# An antibody Fv against ribosomal silencing factor RsfS

Target, RsfS from Bacillota: MTREPGSGSRKLALLAAETAADKKAHDVQLLEVGRVSIIADYFLLGTGTSATQVHAICDHLVEQLKKEGHQALRIEGYREGWWVVLDYGGLVIHIFQPEARAFYDLERLWSEAPPVDLRTP

Starting Fv, numbered sequentially along each chain: VH: QVQLQQSGPRLVRPSQTLSLTCAISGDSINAYLIAWSWIRQSPSRGLEWLGRTGWLGKWDNEYAVSVKSRITVNPDTSRNQFTLQLNSVTPEDTALYYCARFPLTPTEGYMDYWGQGTLVTVSS VL: QSALTQPASVSGSPGQSITISCTGTSSDIGGYNFVTWYQQHPDKAPKVLLYYVNYRPSGVSSRFSGSKSGNTASLTISGLQAEDQADYHCSSGETGGRYVFGGGTKLTVL

Here is the predicted structure of the unmutated complex.
């Protein structure tokens, strides 16, 4: 079964980006990885400055996306709070502490994926 | 259960290429955010991470600086295995070689499954 | 030569606590919380004891604990037991998305 092209995933991705920013995630970035890969349509990247803040951002994301009818398929790394992955299929959310984000450097790995301009109304 | 089964020659002549294979069962080589890694161990250097390949949204490789000019790690999705090629070997490359599964995810940030090890001697 | 420095050997008597150090630089231990400790018995592959400095996988005894300060990580084994006699290896993430190991420490239980 093929994934449906991007419009449903884009709406979810934009909601998730807004939700992360509302909970004070730093350096929120949305990458359209579906342009260069079949693994997902979007990656959302965000940063919390501590495990406590990473947990708070992730809890808020899970709660708000559930209100819109979306359940995470898999959650990884929540206990440690260093790097948390929230996998929604078409959208994969990565919430890091700063040093983890620098180490994995997903922006460089996915440099050919177009960023979504989140400042545009 | 994940199992890693190694194969390859135990004796290699200097200047030749060392080639080892690691076959995977219980997991898929293209599983997202898994680094399929090679490590070697010798009395003089202890454990030494050599490099890995992994499906990180695209195939991505990373190698230790000390061997970067000579090493290649390749996935083979059709056989569910990965290989190590180390070119231009010298006796300093004599070691016990392991393959290992290394999830690049927060819940398993360590090498959780190891192959049985292959002792490779580089000698004339 | 290994990127991370460990003592070549340590010893202790049953019931004592011992600590094994692992020293690197700001480009590895000092820069990241990717410190992992492995235990290796003779003729066996290494087995993880701690990851992310001090987290234990399921099944690892709480006698094993870890810490780091600056560029030095430490593994502490409390209530030393005969079966703790093994080689112990530290590892860390390194700048550039790479990994490095220490040279290993042989623990002798007296």
């Amino acid at each position: 079964m093929t994934r449906e092209p991007g419009s449903g995933s884009r709406k979810l991705a934009l909601l998730a980006a807004e939700t992360a920013a509302d909970k004070k995630a730093h350096d929120v970035q949305l990458l359209e990885v579906g342009r260069v890969s079949i693994i997902a349509d979007y990656f959302l990247l965000g940063t919390g400055t501590s495990a406590t803040q990473v947990h708070a951002i992730c809890d808020h994301l899970v709660e708000q996306l559930k209100k819109e009818g979306h359940q995470a398929l898999r959650i990884e790394g929540y206990r440690e709070g260093w790097w948390v992955v929230l996998d929604y299929g078409g959208l994969v959310i990565h919430i890091f502490q700063p040093e983890a984000r620098a180490f994995y450097d997903l922006e460089r790995l996915w440099s050919e994926a177009p960023p979504v301009d989140l400042r545009t109304p | 259960q994940v199992q890693l089964q190694q194969s390859g020659p135990r004796l290699v002549r200097p200047s030749q290429t060392l080639s080892l294979t690691c076959a995977i069962s219980g997991d898929s080589i293209n599983a997202y955010l898994i680094a399929w890694s090679w490590i070697r161990q010798s009395p003089s250097r202890g454990l030494e991470w050599l490099g890995r390949t992994g499906w990180l949204g695209k195939w991505d490789n990373e190698y230790a600086v000390s061997v970067k000019s000579r090493i290649t790690v390749n996935p083979d999705t059709s056989r569910n295995q990965f290989t190590l090629q180390l070119n231009s070997v010298t006796p300093e490359d004599t070691a016990l070689y392991y393959c290992a599964r290394f999830p690049l995810t927060p819940t398993e940030g360590y090498m959780d499954y190891w192959g049985q090890g292959t002792l490779v001697t580089v000698s004339s | 030569q290994s990127a991370l420095t460990q003592p070549a050997s340590v010893s202790g008597s049953p019931g004592q606590s011992i600590t094994i150090s692992c020293t690197g630089t700001s480009s590895d231990i000092g820069g990241y919380n990717f410190v992992t400790w492995y235990q290796q018995h003779p003729d066996k592959a290494p087995k993880v004891l701690l990851y992310y400095v001090n987290y234990r996988p399921s099944g690892v005894s709480s006698r094993f604990s870890g810490s780091k300060s600056g560029n030095t990580a430490s593994l502490t084994i409390s209530g030393l037991q005969a079966e703790d006699q093994a080689d112990y290896h530290c590892s860390s993430g390194e700048t550039g998305g790479r990994y490095v190991f220490g040279g290993g420490t042989k623990l002798t239980v007296l």

All structures and binding outcomes here are computer predictions, not measurements.

## The E76–E80 stretch and the aromatic patch

Round 1 combines heavy T107Q and light Y55K. The threonine hydrogen-bonds to target E76, and the tyrosine lies against target R79 and E80. Upon these edits, the complex is predicted to form far less readily. No reliable pose emerges, and neither edit can be blamed alone. The start remains the running best.

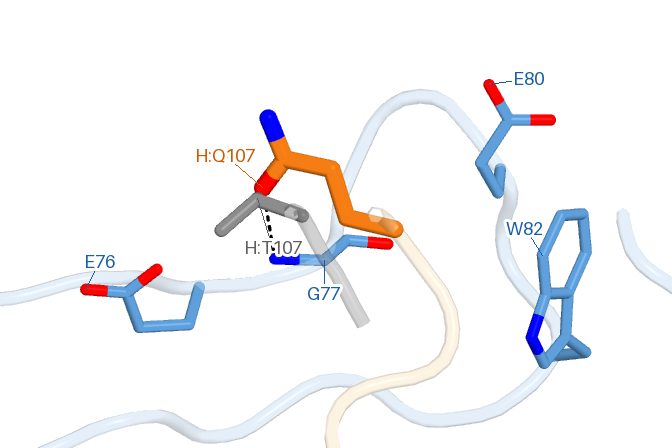
Heavy T107Q near target E76, G77, E80 and W82, with the old side chain gray, the new one orange and target residues blue. In every panel, a dashed line is a polar contact in that particular model; only those that persist from model to model count as bonds in the text.

Round 2 makes light F34L, where the phenylalanine meets target W82, F103 and Y104. If this edit is applied, predicted binding goes up sharply, and the variant becomes the running best. Leucine keeps only F103, light Y32 gains target E99, and heavy L33 and L56 lose contacts with target W83 and W110, respectively. The ring may have crowded this aromatic patch, so that a smaller side chain fits better despite touching less.

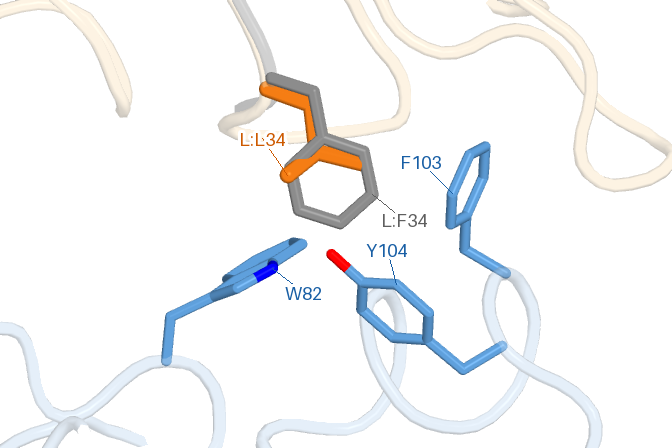
Light F34L beside target W82, F103 and Y104.

Round 3 tries light L34W, replacing the leucine that rests on target F103. With tryptophan present, modelled binding appears greatly diminished, so leucine stays. There is no trustworthy pose to inspect, but the result fits the idea of limited room.

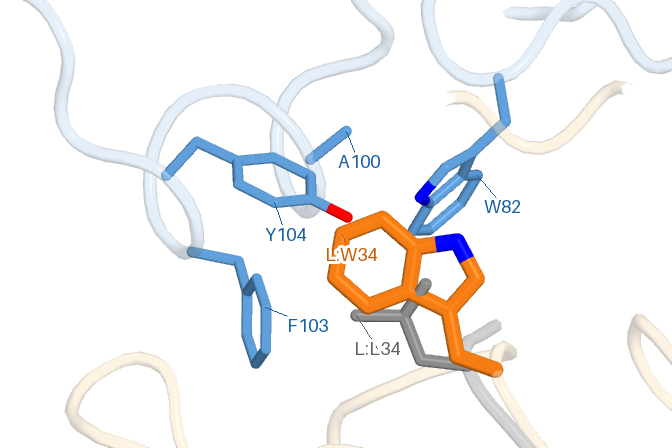
Light L34W with target W82, A100, F103 and Y104.

## The CDR2 loops

Round 4 pairs heavy L56V with light Y55K. The leucine contacts target L109, and the tyrosine target R79 and E80. Upon this pair of edits, the complex is predicted to form much less readily, and both are dropped. Valine still reaches L109, while lysine keeps only E80. Heavy Y32 gains target W110, but heavy G57 loses its backbone hydrogen bond to target S37, and light Y52 leaves E80. Light Y55K is common to both poor pairs, which makes it suspect without isolating it.

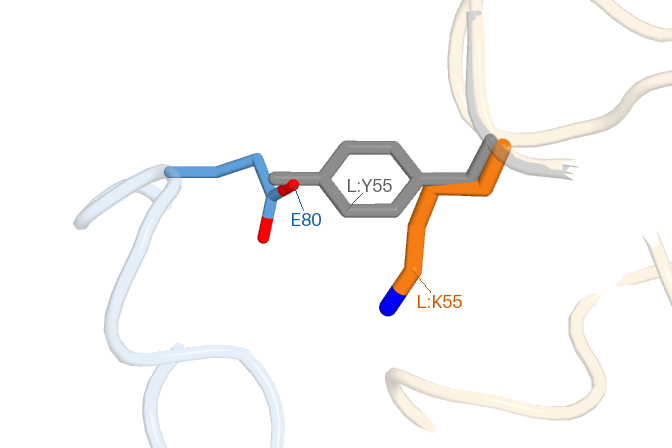
Light Y55K beside target E80, with the old binder laid onto the new pose.

Round 5 makes heavy D60G, removing a side chain that leans on target L109. If it is applied, predicted binding goes down, so aspartate stays. Glycine holds no lasting contact with the target and may also loosen the loop.

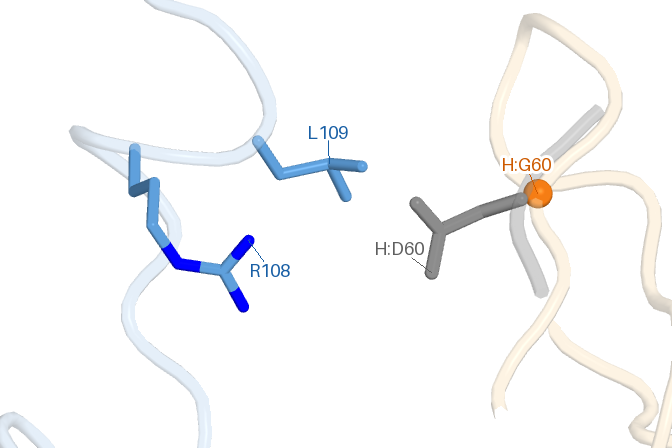
Heavy D60G near target R108 and L109.

## Around target W82 and E99

Round 6 tries light N33V, where the asparagine sits against target W82. In its presence, computed binding appears much diminished, and the edit is discarded. Valine still touches W82, so the contacts do not explain the loss.

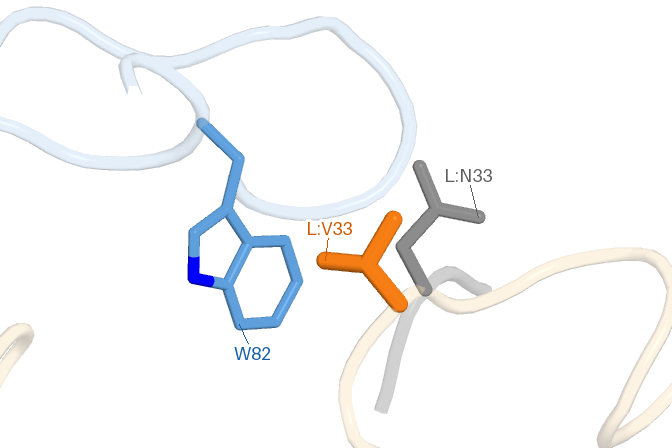
Light N33V beside target W82.

Round 7 puts a ring at that same contact with target W82, through light N33F. Upon this edit, the modelled complex forms less readily, and asparagine stays. Phenylalanine also meets W82. Since both hydrophobic replacements fare worse, asparagine's polarity or backbone preferences may suit this loop.

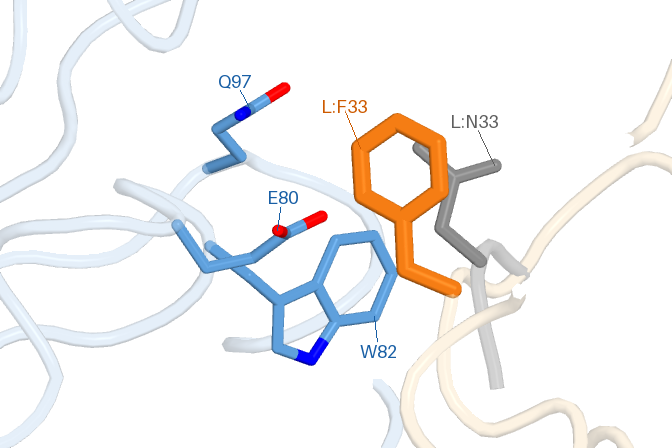
Light N33F with target E80, W82 and Q97.

Round 8 combines heavy T105P and light L34T. Heavy T105 only grazes target E76 and W83, while light L34 rests on target F103. If both are applied, predicted binding goes down steeply, and neither is kept. Proline contacts target W82 and Y104, and the heavy chain gains contacts elsewhere with target G77, W83 and W110, but light T34 merely brushes W82. Losing the leucine's hydrophobic contact or stiffening CDR-H3 could each outweigh those gains.

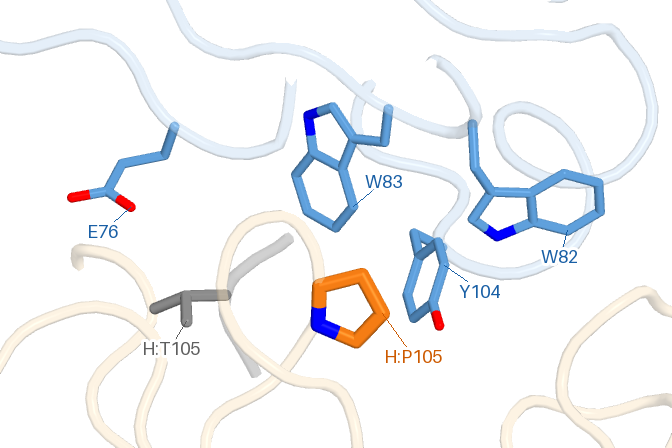
Heavy T105P among target E76, W82, W83 and Y104.

Round 9 makes light G31R and light E94T, at residues in marginal contact with target E99 and F103, respectively. With both present, predicted binding appears enhanced, and the pair enters the running best. Arginine lies along E99 and forms a salt bridge with it, while threonine remains at the fringe of F103. The salt bridge is the likelier cause, though removing a negative charge could also help, and the edits are not tested separately.

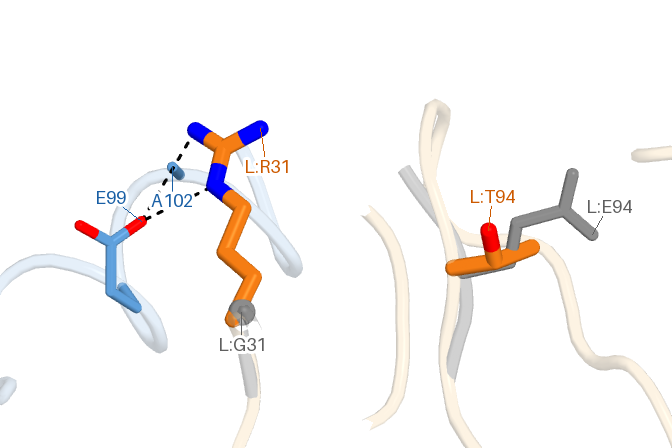
Light G31R and light E94T, with target E99 and A102.

Round 10 tries light L34I; in the running best, the leucine now touches target W82 as well as F103. Upon this swap, the complex is expected to form about as readily, and leucine is retained. Isoleucine keeps both contacts and adds target Y104, suggesting that a medium aliphatic side chain serves with either branching pattern.

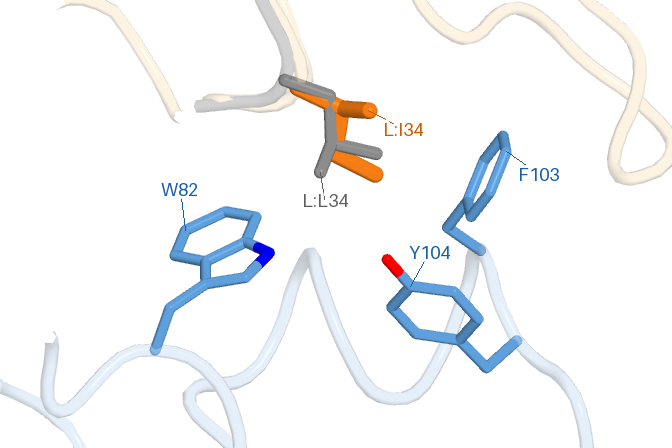
Light L34I against target W82, F103 and Y104.

Round 11 makes heavy L104Y, at a leucine that skims target W83. If it is applied, predicted binding stays about flat, and the running best stands. The new ring meets target Y104, light Y52 hydrogen-bonds to that same residue, and heavy Y32 gains target W110. However, heavy G57 and K58 lose their hydrogen bonds to the target, and heavy R52 approaches the like-charged target R108. Gains and losses plausibly cancel.

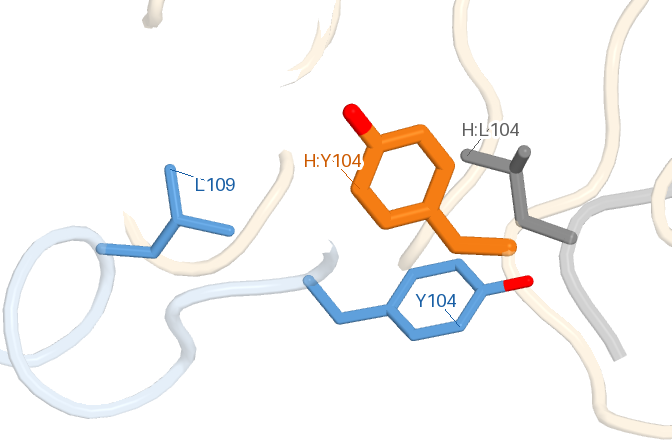
Heavy L104Y near target Y104 and L109.

Round 12 repeats light N33V on the updated running best, where asparagine still contacts target W82. With valine present, modelled binding appears diminished, and the edit is dropped again. Valine holds W82, but neighbouring light L34 loses it, hinting that asparagine helps position the loop.

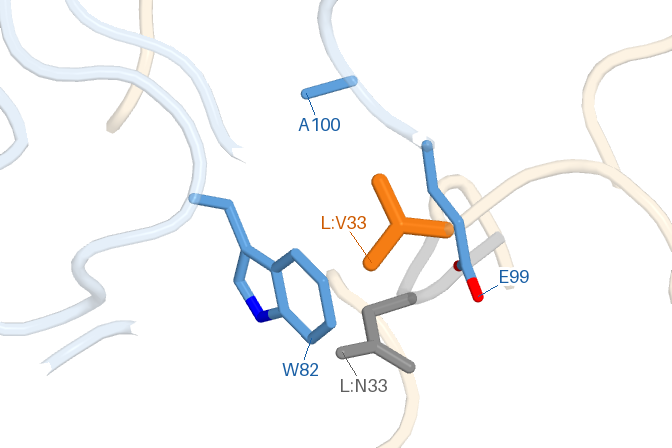
Light N33V with target W82, E99 and A100.

## CDR-L2 and the CDR3 loops

Round 13 tries light R56S, where the arginine scarcely reaches target R79. Upon this edit, the complex is predicted to form about as readily, and it is not carried forward. Serine makes no persistent contact, so this position probably contributes little.

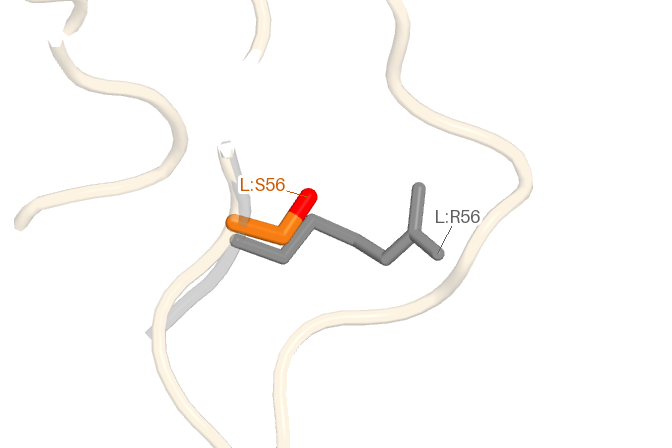
Light R56S, with no target residue close enough to draw.

Round 14 makes light Y99H, changing a ring that lies against target F103. If it is applied, computed binding goes down, so tyrosine stays. Histidine hardly reaches F103, heavy G57 loses its hydrogen bond to target S37, and heavy R52 nears target R108. The smaller, more polar ring probably covers F103 less well.

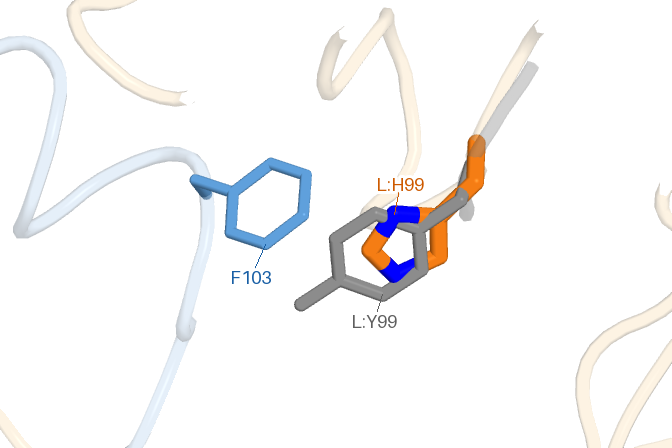
Light Y99H beside target F103.

Round 15 tries heavy T107N; the threonine at this stage hydrogen-bonds to the backbone of target G77. In the presence of asparagine, predicted binding appears essentially unaffected, and threonine is kept. Asparagine preserves that bond and touches target E76, while heavy K58 gains target W110. Either small polar residue seems adequate.

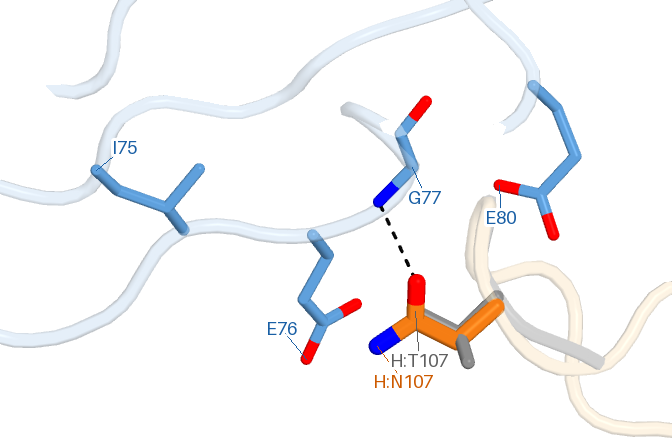
Heavy T107N with target I75, E76, G77 and E80.

Round 16 makes heavy T105I, at the threonine that grazes target E76 and W83. Upon this edit, the complex is predicted to form more readily, giving a new running best. Isoleucine settles against target E76, W83 and V85, taking over those contacts from heavy P106. Heavy L33 regains W83, and heavy K58 reaches target W110. A larger nonpolar side chain probably fills this mostly hydrophobic spot better than threonine does.

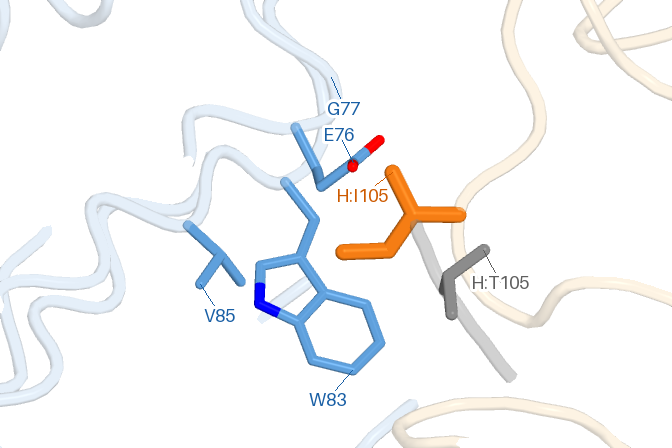
Heavy T105I among target E76, G77, W83 and V85.

Round 17 tries light R98L, at an arginine on the edge of target F103. If it is applied, predicted binding stays roughly level, and arginine remains. Leucine is just as peripheral, which may be why the change in chemistry matters little.

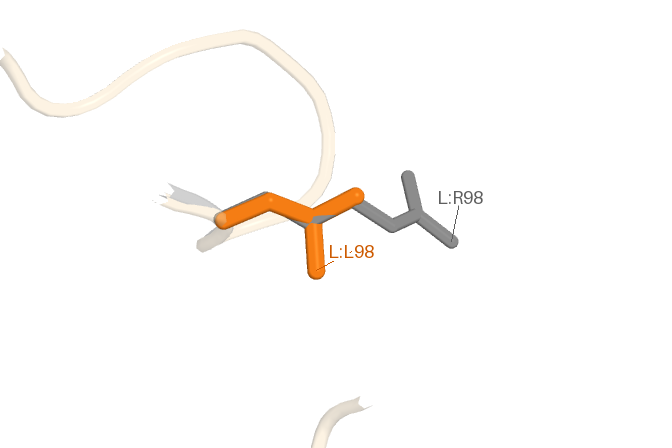
Light R98L, with no target residue near enough to be shown.

## What RsfS wants from a binder

The overall best comes from round 16. It carries light G31R, F34L and E94T with heavy T105I, and is predicted to bind far better than the start, in a confidently modelled pose.

Its sequence: VH: QVQLQQSGPRLVRPSQTLSLTCAISGDSINAYLIAWSWIRQSPSRGLEWLGRTGWLGKWDNEYAVSVKSRITVNPDTSRNQFTLQLNSVTPEDTALYYCARFPLIPTEGYMDYWGQGTLVTVSS VL: QSALTQPASVSGSPGQSITISCTGTSSDIGRYNLVTWYQQHPDKAPKVLLYYVNYRPSGVSSRFSGSKSGNTASLTISGLQAEDQADYHCSSGTTGGRYVFGGGTKLTVL

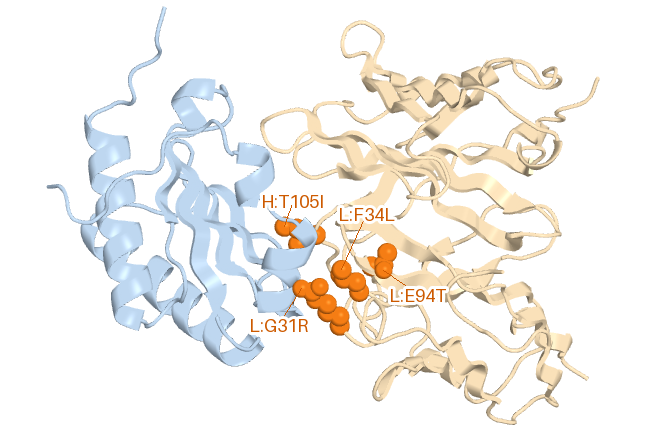
The whole final complex, with the target pale blue, the binder pale orange and side chains that differ from the start as orange spheres.

Against target W82 and F103, the predictions favor leucine or isoleucine at light 34, asparagine at light 33 and tyrosine at light 99. They favor hydrophobic isoleucine at heavy 105, over target W83 and V85, and arginine at light 31 opposite target E99, at least alongside light E94T.

Around target L109, they favor keeping heavy D60, which shares that surface with heavy L56 and K58. Target R79 and E80 are met by light Y51, Y52 and Y55, with a salt bridge from heavy E108 to R79, although no single edit tests these contacts.

The predictions argue against aromatic bulk at light 34, hydrophobic replacements at light 33, histidine at light 99, glycine at heavy 60 and, less certainly, lysine at light 55. Extra contacts alone do not ensure better predicted binding; matching side-chain size and polarity to each site seems to matter more.